Mutating a minibinder against the antitoxin HigA

The target was a bacterial addiction module antidote protein of the HigA family.

Target sequence: MEISTSFNPGEILREEFLRPLGLSPGALAKAMGVPRTRVARIAAETTGITADTALRLSKALGTSTQLWLNLQNRFDVETAERAIGKELAKITRVTDTA

Starting binder sequence: QPPSYFLAFIKEIKKDKEKGKELIEIYKELLKENSPEEAAKKLIEIAIELYNIKDAEFIRERVSKSGGRYALILVEDFLALQ

A model of the two together, with the target as the first chain:
């Protein structure tokens, strides 16, 4: 069983922002103009961060949008690699064919 | 309430644009010989010294626990905010 090396974005949201700032998912959602469940699911690590959410998080928290997009992309790539690694190994670079 | 140490670190680095430009150039040089994660770890230490950042123990602890991945997200946020 492979061990994850990327952060789930929800962990960063909880541990670097919500907890230190004393901020509930509901309070953050209100600042972002979104339903409470959207933020709660991200913080619970059951939903990923979309571009829309990344933009709203960056405004509400004072981060770059790229922080959230990079976290999500790394998590998604790692997740996909675990799921399709054997199929990836079979793919030949198109420039290596005759 | 105490501030996020992530946000506090970024806020300190943004206070001085000239030092920020210097950090960007240093990071470019570090990337020539290091992985992005190792370059980020080294850059965080340089930034702490350059900006005389107080309460650096929390940033160092997070970097230590998470290796270079925490340092990298911190540096990338800084770069994107430039």
């Amino acid at each position: 069983m492979e061990i994850s090396t990327s952060f789930n974005p929800g962990e960063i949201l909880r541990e670097e922002f919500l907890r230190p700032l004393g901020l509930s998912p509901g309070a953050l959602a209100k600042a972002m103009g979104v339903p409470r469940t959207r933020v709660a699911r991200i913080a619970a690590e059951t939903t990923g961060i979309t571009a829309d959410t990344a933009l709203r998080l960056s405004k509400a928290l004072g981060t770059s949008t790229q922080l959230w997009l990079n976290l999500q992309n790394r998590f998604d790539v790692e997740t996909a690699e675990r799921a399709i690694g054997k199929e990836l190994a079979k793919i030949t670079r198109v420039t290596d064919t005759a | 309430q105490p501030p996020s140490y992530f946000l506090a670190f970024i806020k300190e680095i943004k206070k001085d644009k000239e030092k920020g430009k210097e950090l960007i150039e240093i990071y470019k040089e570090l990337l020539k010989e290091n992985s992005p994660e190792e370059a980020a770890k080294k850059l965080i230490e340089i930034a702490i010294e350059l900006y005389n950042i107080k309460d650096a123990e929390f940033i160092r602890e997070r970097v230590s626990k998470s290796g270079g991945r925490y340092a990298l997200i911190l540096v990338e946020d800084f770069l994107a905010l430039q």

Every structure and every effect on binding described here was computed, not measured.

The first variant combined P3K, P36E and D77E. Binder P3, in the N-terminal loop, grazed target P20 and L21, and P36 in helix 3 had no steady contact. D77 in helix 5 hydrogen-bonded to target S64 and rested against L67. My guess from the prediction was that the trio strengthened binding, and it became the working design. K3 remained peripheral, E36 just reached target R74, and E77 kept the bonds to S64 while leaning on it instead of L67. Binder P2 gained contact with target L21, and binder E76 lost a hydrogen bond to target N70. No single mutation could be credited.

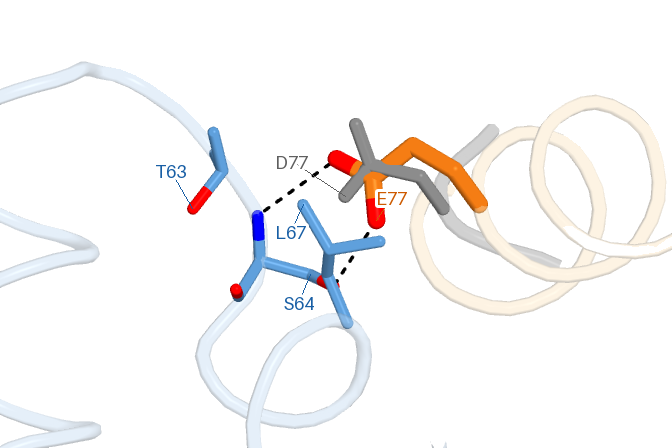
D77E beside target T63, S64 and L67, with the old side chain gray, the new one orange and target residues blue. Only one of the repeated predictions is pictured each time, with dashes for its possible hydrogen bonds; the text goes by what most predictions agree on, which may be fewer bonds.

R62L replaced a helix 4 arginine that formed a salt bridge with target E16. I flagged it as probably looser than the working design in the model, and kept R62. Leucine only brushed E16, and binder S4 slipped off target L21. A hydrocarbon side chain cannot pair with a carboxylate, so the lost bridge was the likely cost.

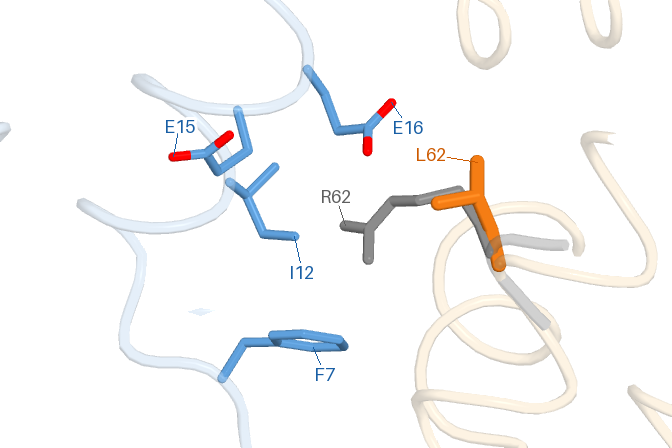
R62L with target F7, I12, E15 and E16.

Next came F6W, R69A and E76D. Binder F6 in helix 1 lay against target F17 and L67. In helix 5, R69 ran along target T5, S6 and F7, bonding to the T5 backbone, and E76 paired with target R74. With these mutations in place, the binder was predicted to underperform the working design, and none was kept. W6 touched target E16 and L67 but left F17, A69 lost S6 and the backbone bond, and D76 preserved the salt bridge. The binder's N-terminal loop also traded target L21 for P20. Either the bulkier ring or the shortened residue 69 could have been responsible.

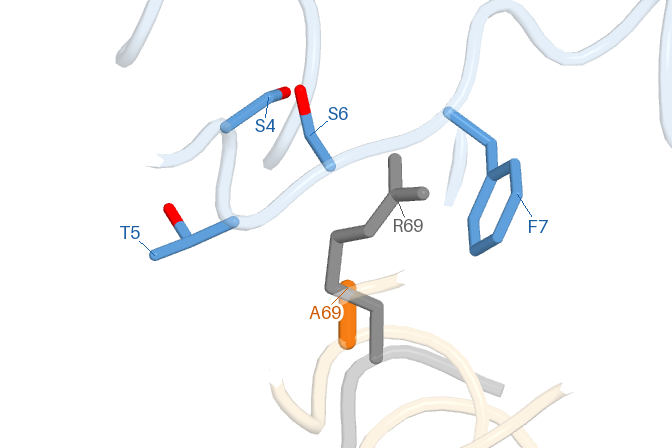
R69A with target S4, T5, S6 and F7.

Y70W enlarged a helix 5 tyrosine that sat against target F7 and E16 and hydrogen-bonded to E16. My reading of the prediction was that it weakened binding, so Y70 stayed. Tryptophan made the same kinds of contact, and binder R69 gained a bond to target S6, but binder S66 lost target F7 and binder P2 lost target L21. The larger ring may have disturbed the fit around it.

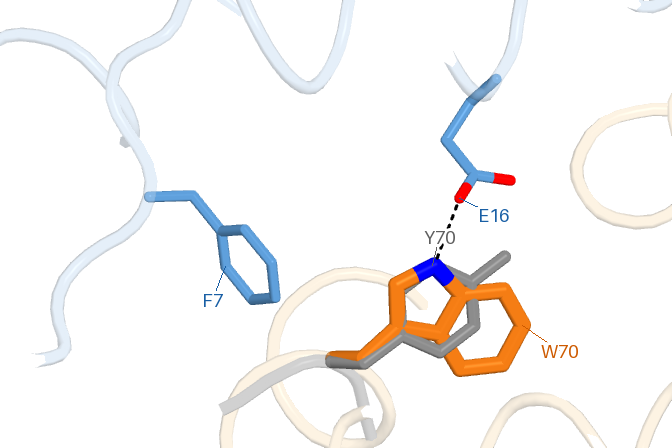
Y70W with target F7 and E16.

E36Q and R69F changed the glutamate at the edge of target R74 and the arginine lying along target T5, S6 and F7. I flagged the pair as probably looser in the model and dropped it. Q36 had no steady contact, while F69 touched target T5, S6 and R74 but gave up F7 and the backbone bond. A rigid ring perhaps followed this loop poorly, though removing a negative charge near R74 could also have mattered.

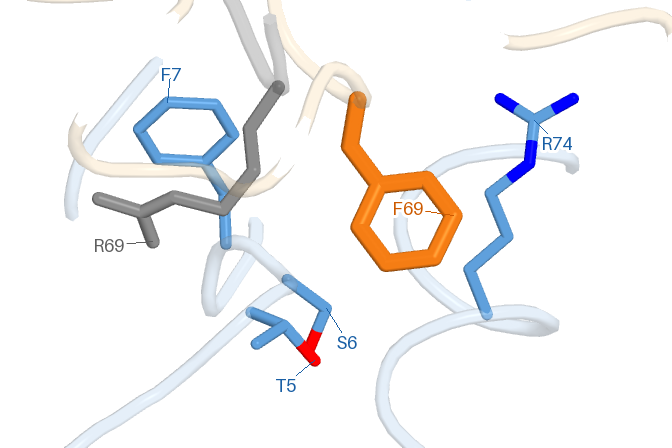
R69F with target T5, S6, F7 and R74.

E77D restored the starting residue where glutamate bonded to and leaned on target S64. With it in place, the modelled binder appeared to match the working design, which kept E77. Aspartate held the bonds to S64 and touched target L67, and binder E76 regained its bond to target N70. Either acid seemed adequate, suggesting that the first variant's gain came from P3K, P36E or both.

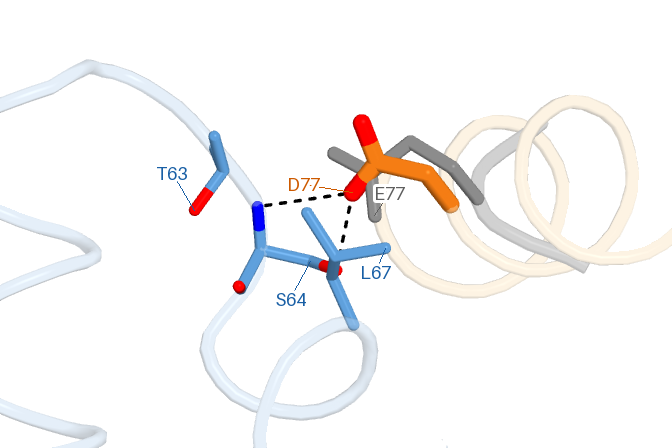
E77D with target T63, S64 and L67.

The following variant joined K3R and F6S to E77D. Binder K3 grazed target P20 and L21, F6 covered target F17 and L67, and E77 held target S64. My guess from the computation was that the set greatly weakened binding, and it was discarded. The binder could not be placed reliably, so there were no new contacts to read. Since E77D alone had been neutral, I suspected the exchange of a phenyl ring for a small polar group on a hydrophobic patch, without excluding K3R.

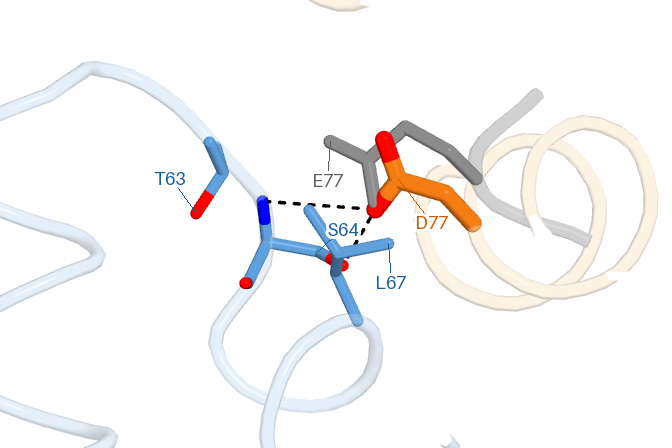
E77D in this variant, with target T63, S64 and L67.

K3R was then combined with F6V and L72F. As before, K3 lay near target P20 and L21 and F6 against F17 and L67, while L72 in helix 5 skimmed target R74. I flagged this variant as probably far looser in the model and set it aside. R3 brushed target P20 and F72 settled against R74. V6 reached F17 but not L67, and binder S66 and L81 lost their hold on target F7 and S64, respectively. Valine was plausibly too short to span the patch, although K3R again clouded the comparison.

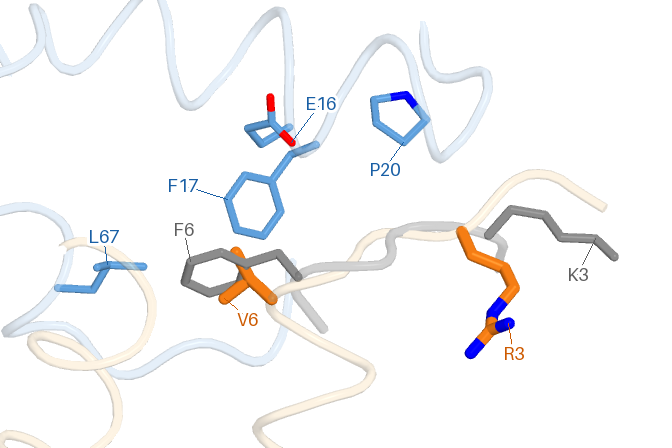
F6V and K3R with target E16, F17, P20 and L67.

L7P altered a helix 1 leucine resting on target F17. With proline in place, the binder was expected to bind less well than the working design, so L7 stayed. P7 touched target E16 and F17, but binder S4 lost its bond to the E16 backbone, and both P2 and S4 left target L21. Proline lacks an amide hydrogen and constrains the backbone, so it probably distorted the start of the helix and the preceding loop.

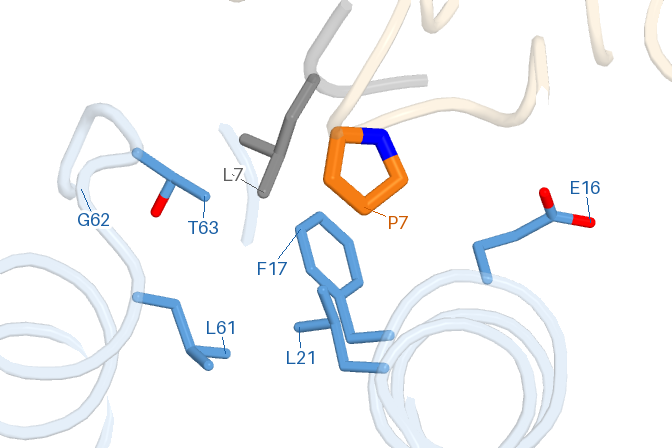
L7P with target E16, F17, L21, L61, G62 and T63.

S66M and Y70H changed neighbours of target F7: S66 in helix 4, and Y70, which also bonded to target E16. I took the prediction to mean much weaker binding and kept neither. M66 only grazed E16, H70 only grazed target I12 and E16, and binder R69 lost target T5. Neither new residue held F7, a likely cause that could not be assigned to one mutation.

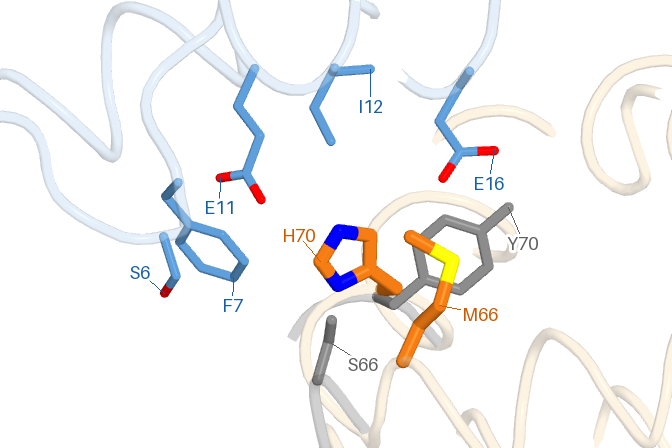
Y70H and S66M with target S6, F7, E11, I12 and E16.

S4V and E76L made polar positions hydrophobic. Binder S4, in the N-terminal loop, bonded to the backbone of target E16 and touched L21, while E76 paired with target R74. I flagged the variant as probably looser in the model, and it was not retained. V4 lay against target F17 and L21, and L76 against R74. This nonpolar contact apparently did not repay the lost hydrogen bond and salt bridge.

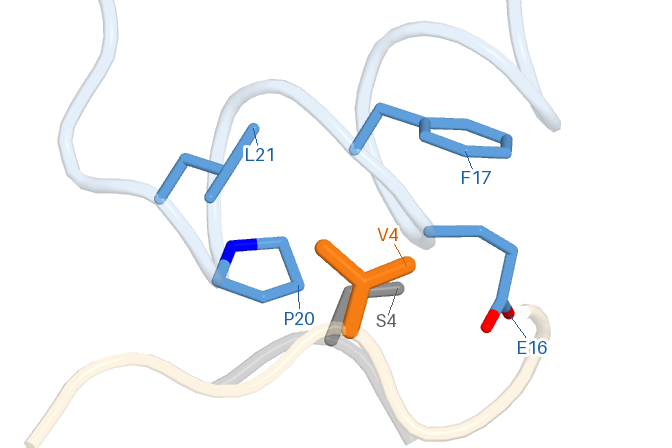
S4V with target E16, F17, P20 and L21.

E37N neutralized a helix 3 residue with no steady target contact. With it in place, the modelled binder appeared to outbind the working design, and the mutation was carried forward. N37 had no steady contact either, so direct contacts did not explain the gain. Removing a negative charge beside binder E36 might have helped indirectly.

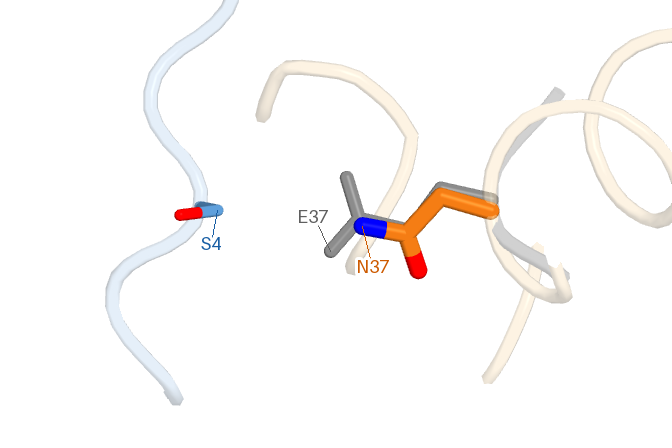
E37N with target S4.

R69L replaced an arginine that, in the updated working design, lay along target S4, S6 and F7 and formed a salt bridge with target E78. My guess from the prediction was that binding was essentially unchanged, and R69 stayed. Leucine retained S6 and F7 without the bridge. Covering this loop with an aliphatic chain therefore seemed more important than carrying a charge.

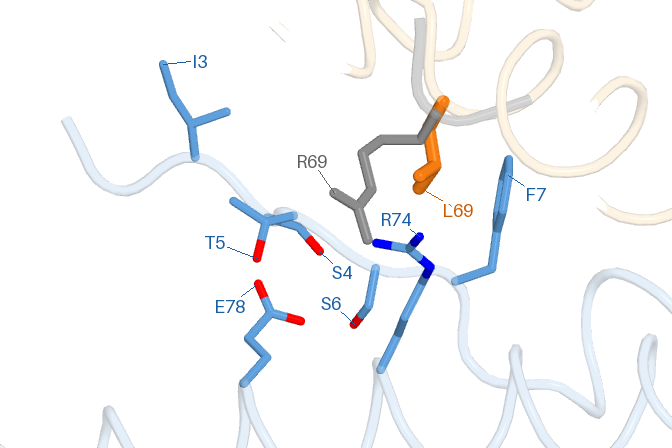
R69L with target I3, S4, T5, S6, F7, R74 and E78.

E36M, Y70I and L81N came together. Binder E36 by now formed a salt bridge with target R74, Y70 held target F7 and E16, and L81 in helix 5 rested on target S64. I flagged the set as probably much looser in the model and discarded it. The binder shifted on the target: M36 met target T5 and F7, I70 merely brushed E16, and N81 had no steady contact. Binder S66 and R69 found polar partners in target E16 and E11, but binder F6 lost target L67 and binder I73 lost target F7. Removing the tyrosine was a plausible cause, though not an isolated one.

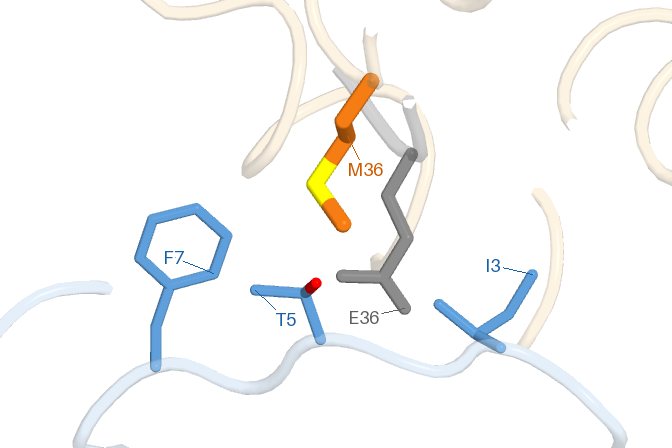
E36M with target I3, T5 and F7, the old binder laid onto the new pose.

R69M, L72D and I73L all fell in helix 5. R69 lined the target loop around S6 and paired with E78, L72 leaned on target R74, and I73 sat among target F7, I12 and L71. With these in place, the binder was predicted to fall short of the working design, and none was kept. M69 still covered the loop and L73 added target L67, but D72 hardly reached R74. Binder E36 lost its bridge to R74, and binder K3 lost a backbone bond to target P20. Another acid near R74 may have upset the existing pairing.

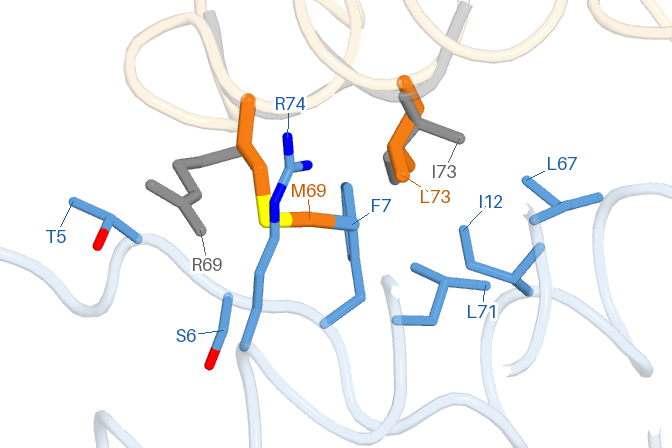
R69M and I73L with target T5, S6, F7, I12, L67, L71 and R74.

G20Q added a side chain in helix 2, where glycine had no steady target contact. My reading of the computation was that it weakened binding, so G20 stayed. Glutamine also made no steady contact, leaving the result unexplained by the interface. An effect on the binder's own fold was possible.

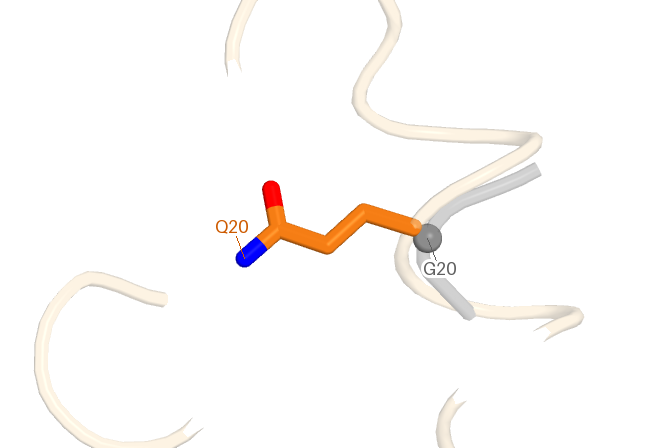
G20Q, with no target residue close enough to be drawn.

R62A and S66Q changed the helix 4 residues that paired with target E16 and touched target F7, respectively. I flagged the pair as probably far looser in the model and dropped it. A62 lost steady contact, Q66 only skimmed F7, and binder L72 and L81 came away from target R74 and S64. The missing salt bridge echoed R62L, and a longer residue 66 may have added to the damage.

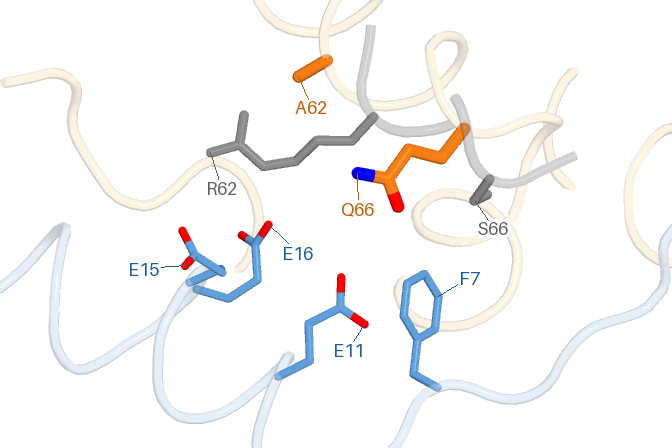
S66Q and R62A with target F7, E11, E15 and E16.

R69T put a short, branched residue where arginine lined target S4, S6 and F7 and paired with E78. With it in place, the modelled binder appeared to underperform the working design, and R69 remained. Threonine bonded to the target T5 backbone and touched F7 but lost S6. Since leucine had managed without the salt bridge, poorer coverage of the loop was the likelier reason.

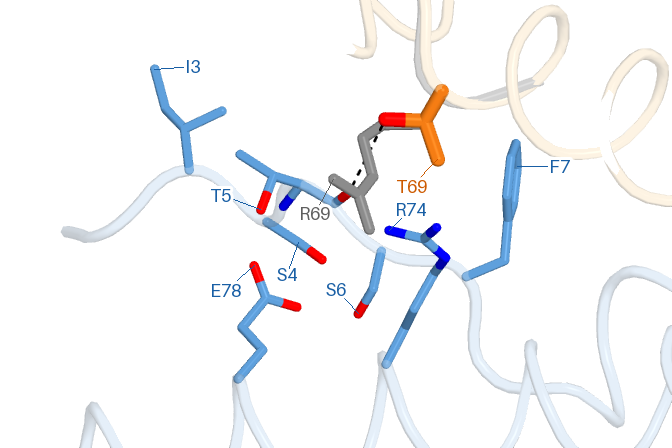
R69T with target I3, S4, T5, S6, F7, R74 and E78.

Q1M and L72V changed the binder's first residue, which had no steady contact, and the leucine against target R74. My guess from the prediction was that they strengthened binding, and both were kept. M1 had no steady contact either, and V72 only grazed R74. The contacts did not explain the gain, and neither mutation was tested alone.

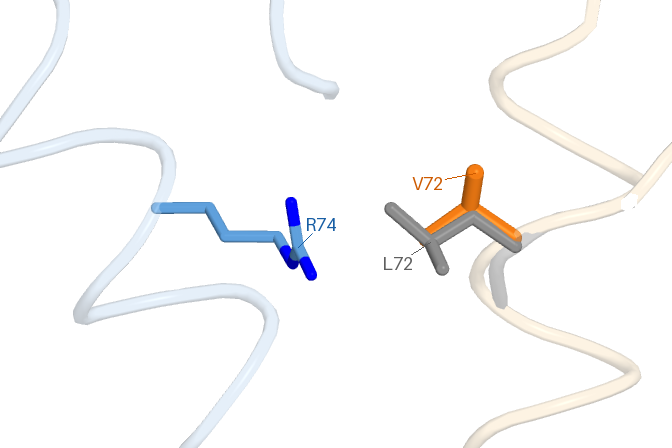
L72V with target R74.

That variant was the best overall, carrying Q1M, P3K, P36E, E37N, L72V and D77E. It was predicted to bind far better than the starting design, with a confidently modelled interface.

Final binder sequence: MPKSYFLAFIKEIKKDKEKGKELIEIYKELLKENSENEAAKKLIEIAIELYNIKDAEFIRERVSKSGGRYAVILVEEFLALQ

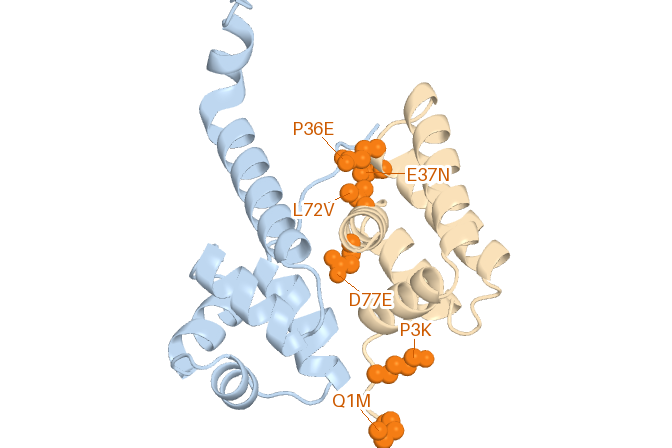
The final complex, with the target pale blue, the binder pale orange and side chains that differ from the start as orange spheres.

The predictions favored a binder that covered the target's hydrophobic patches and met the polar groups around them. Binder F6 spanned target F17 and L67, with L7 also on F17. Binder I73 sat among target F7, I12 and L71, and a small S66 and the Y70 ring also met F7. Target E16 was best served by arginine at binder position 62, tyrosine at 70 and, for its backbone, serine at 4. Acids at binder positions 36 and 76 paired with target R74, and either acid at 77 satisfied target S64, with L81 alongside. Position 69 needed enough aliphatic length to cover target S6 and F7, which arginine or leucine supplied.

Single mutations argued against leucine at binder position 62, tryptophan at 70, threonine at 69, proline at 7 and glutamine at 20. Combined mutations argued, less directly, against replacing F6, enlarging S66, shrinking Y70, placing an acid at 72, or making S4 and E76 hydrophobic. The predicted gains came from variants that preserved the central contacts and changed residues at or beyond the rim of the interface.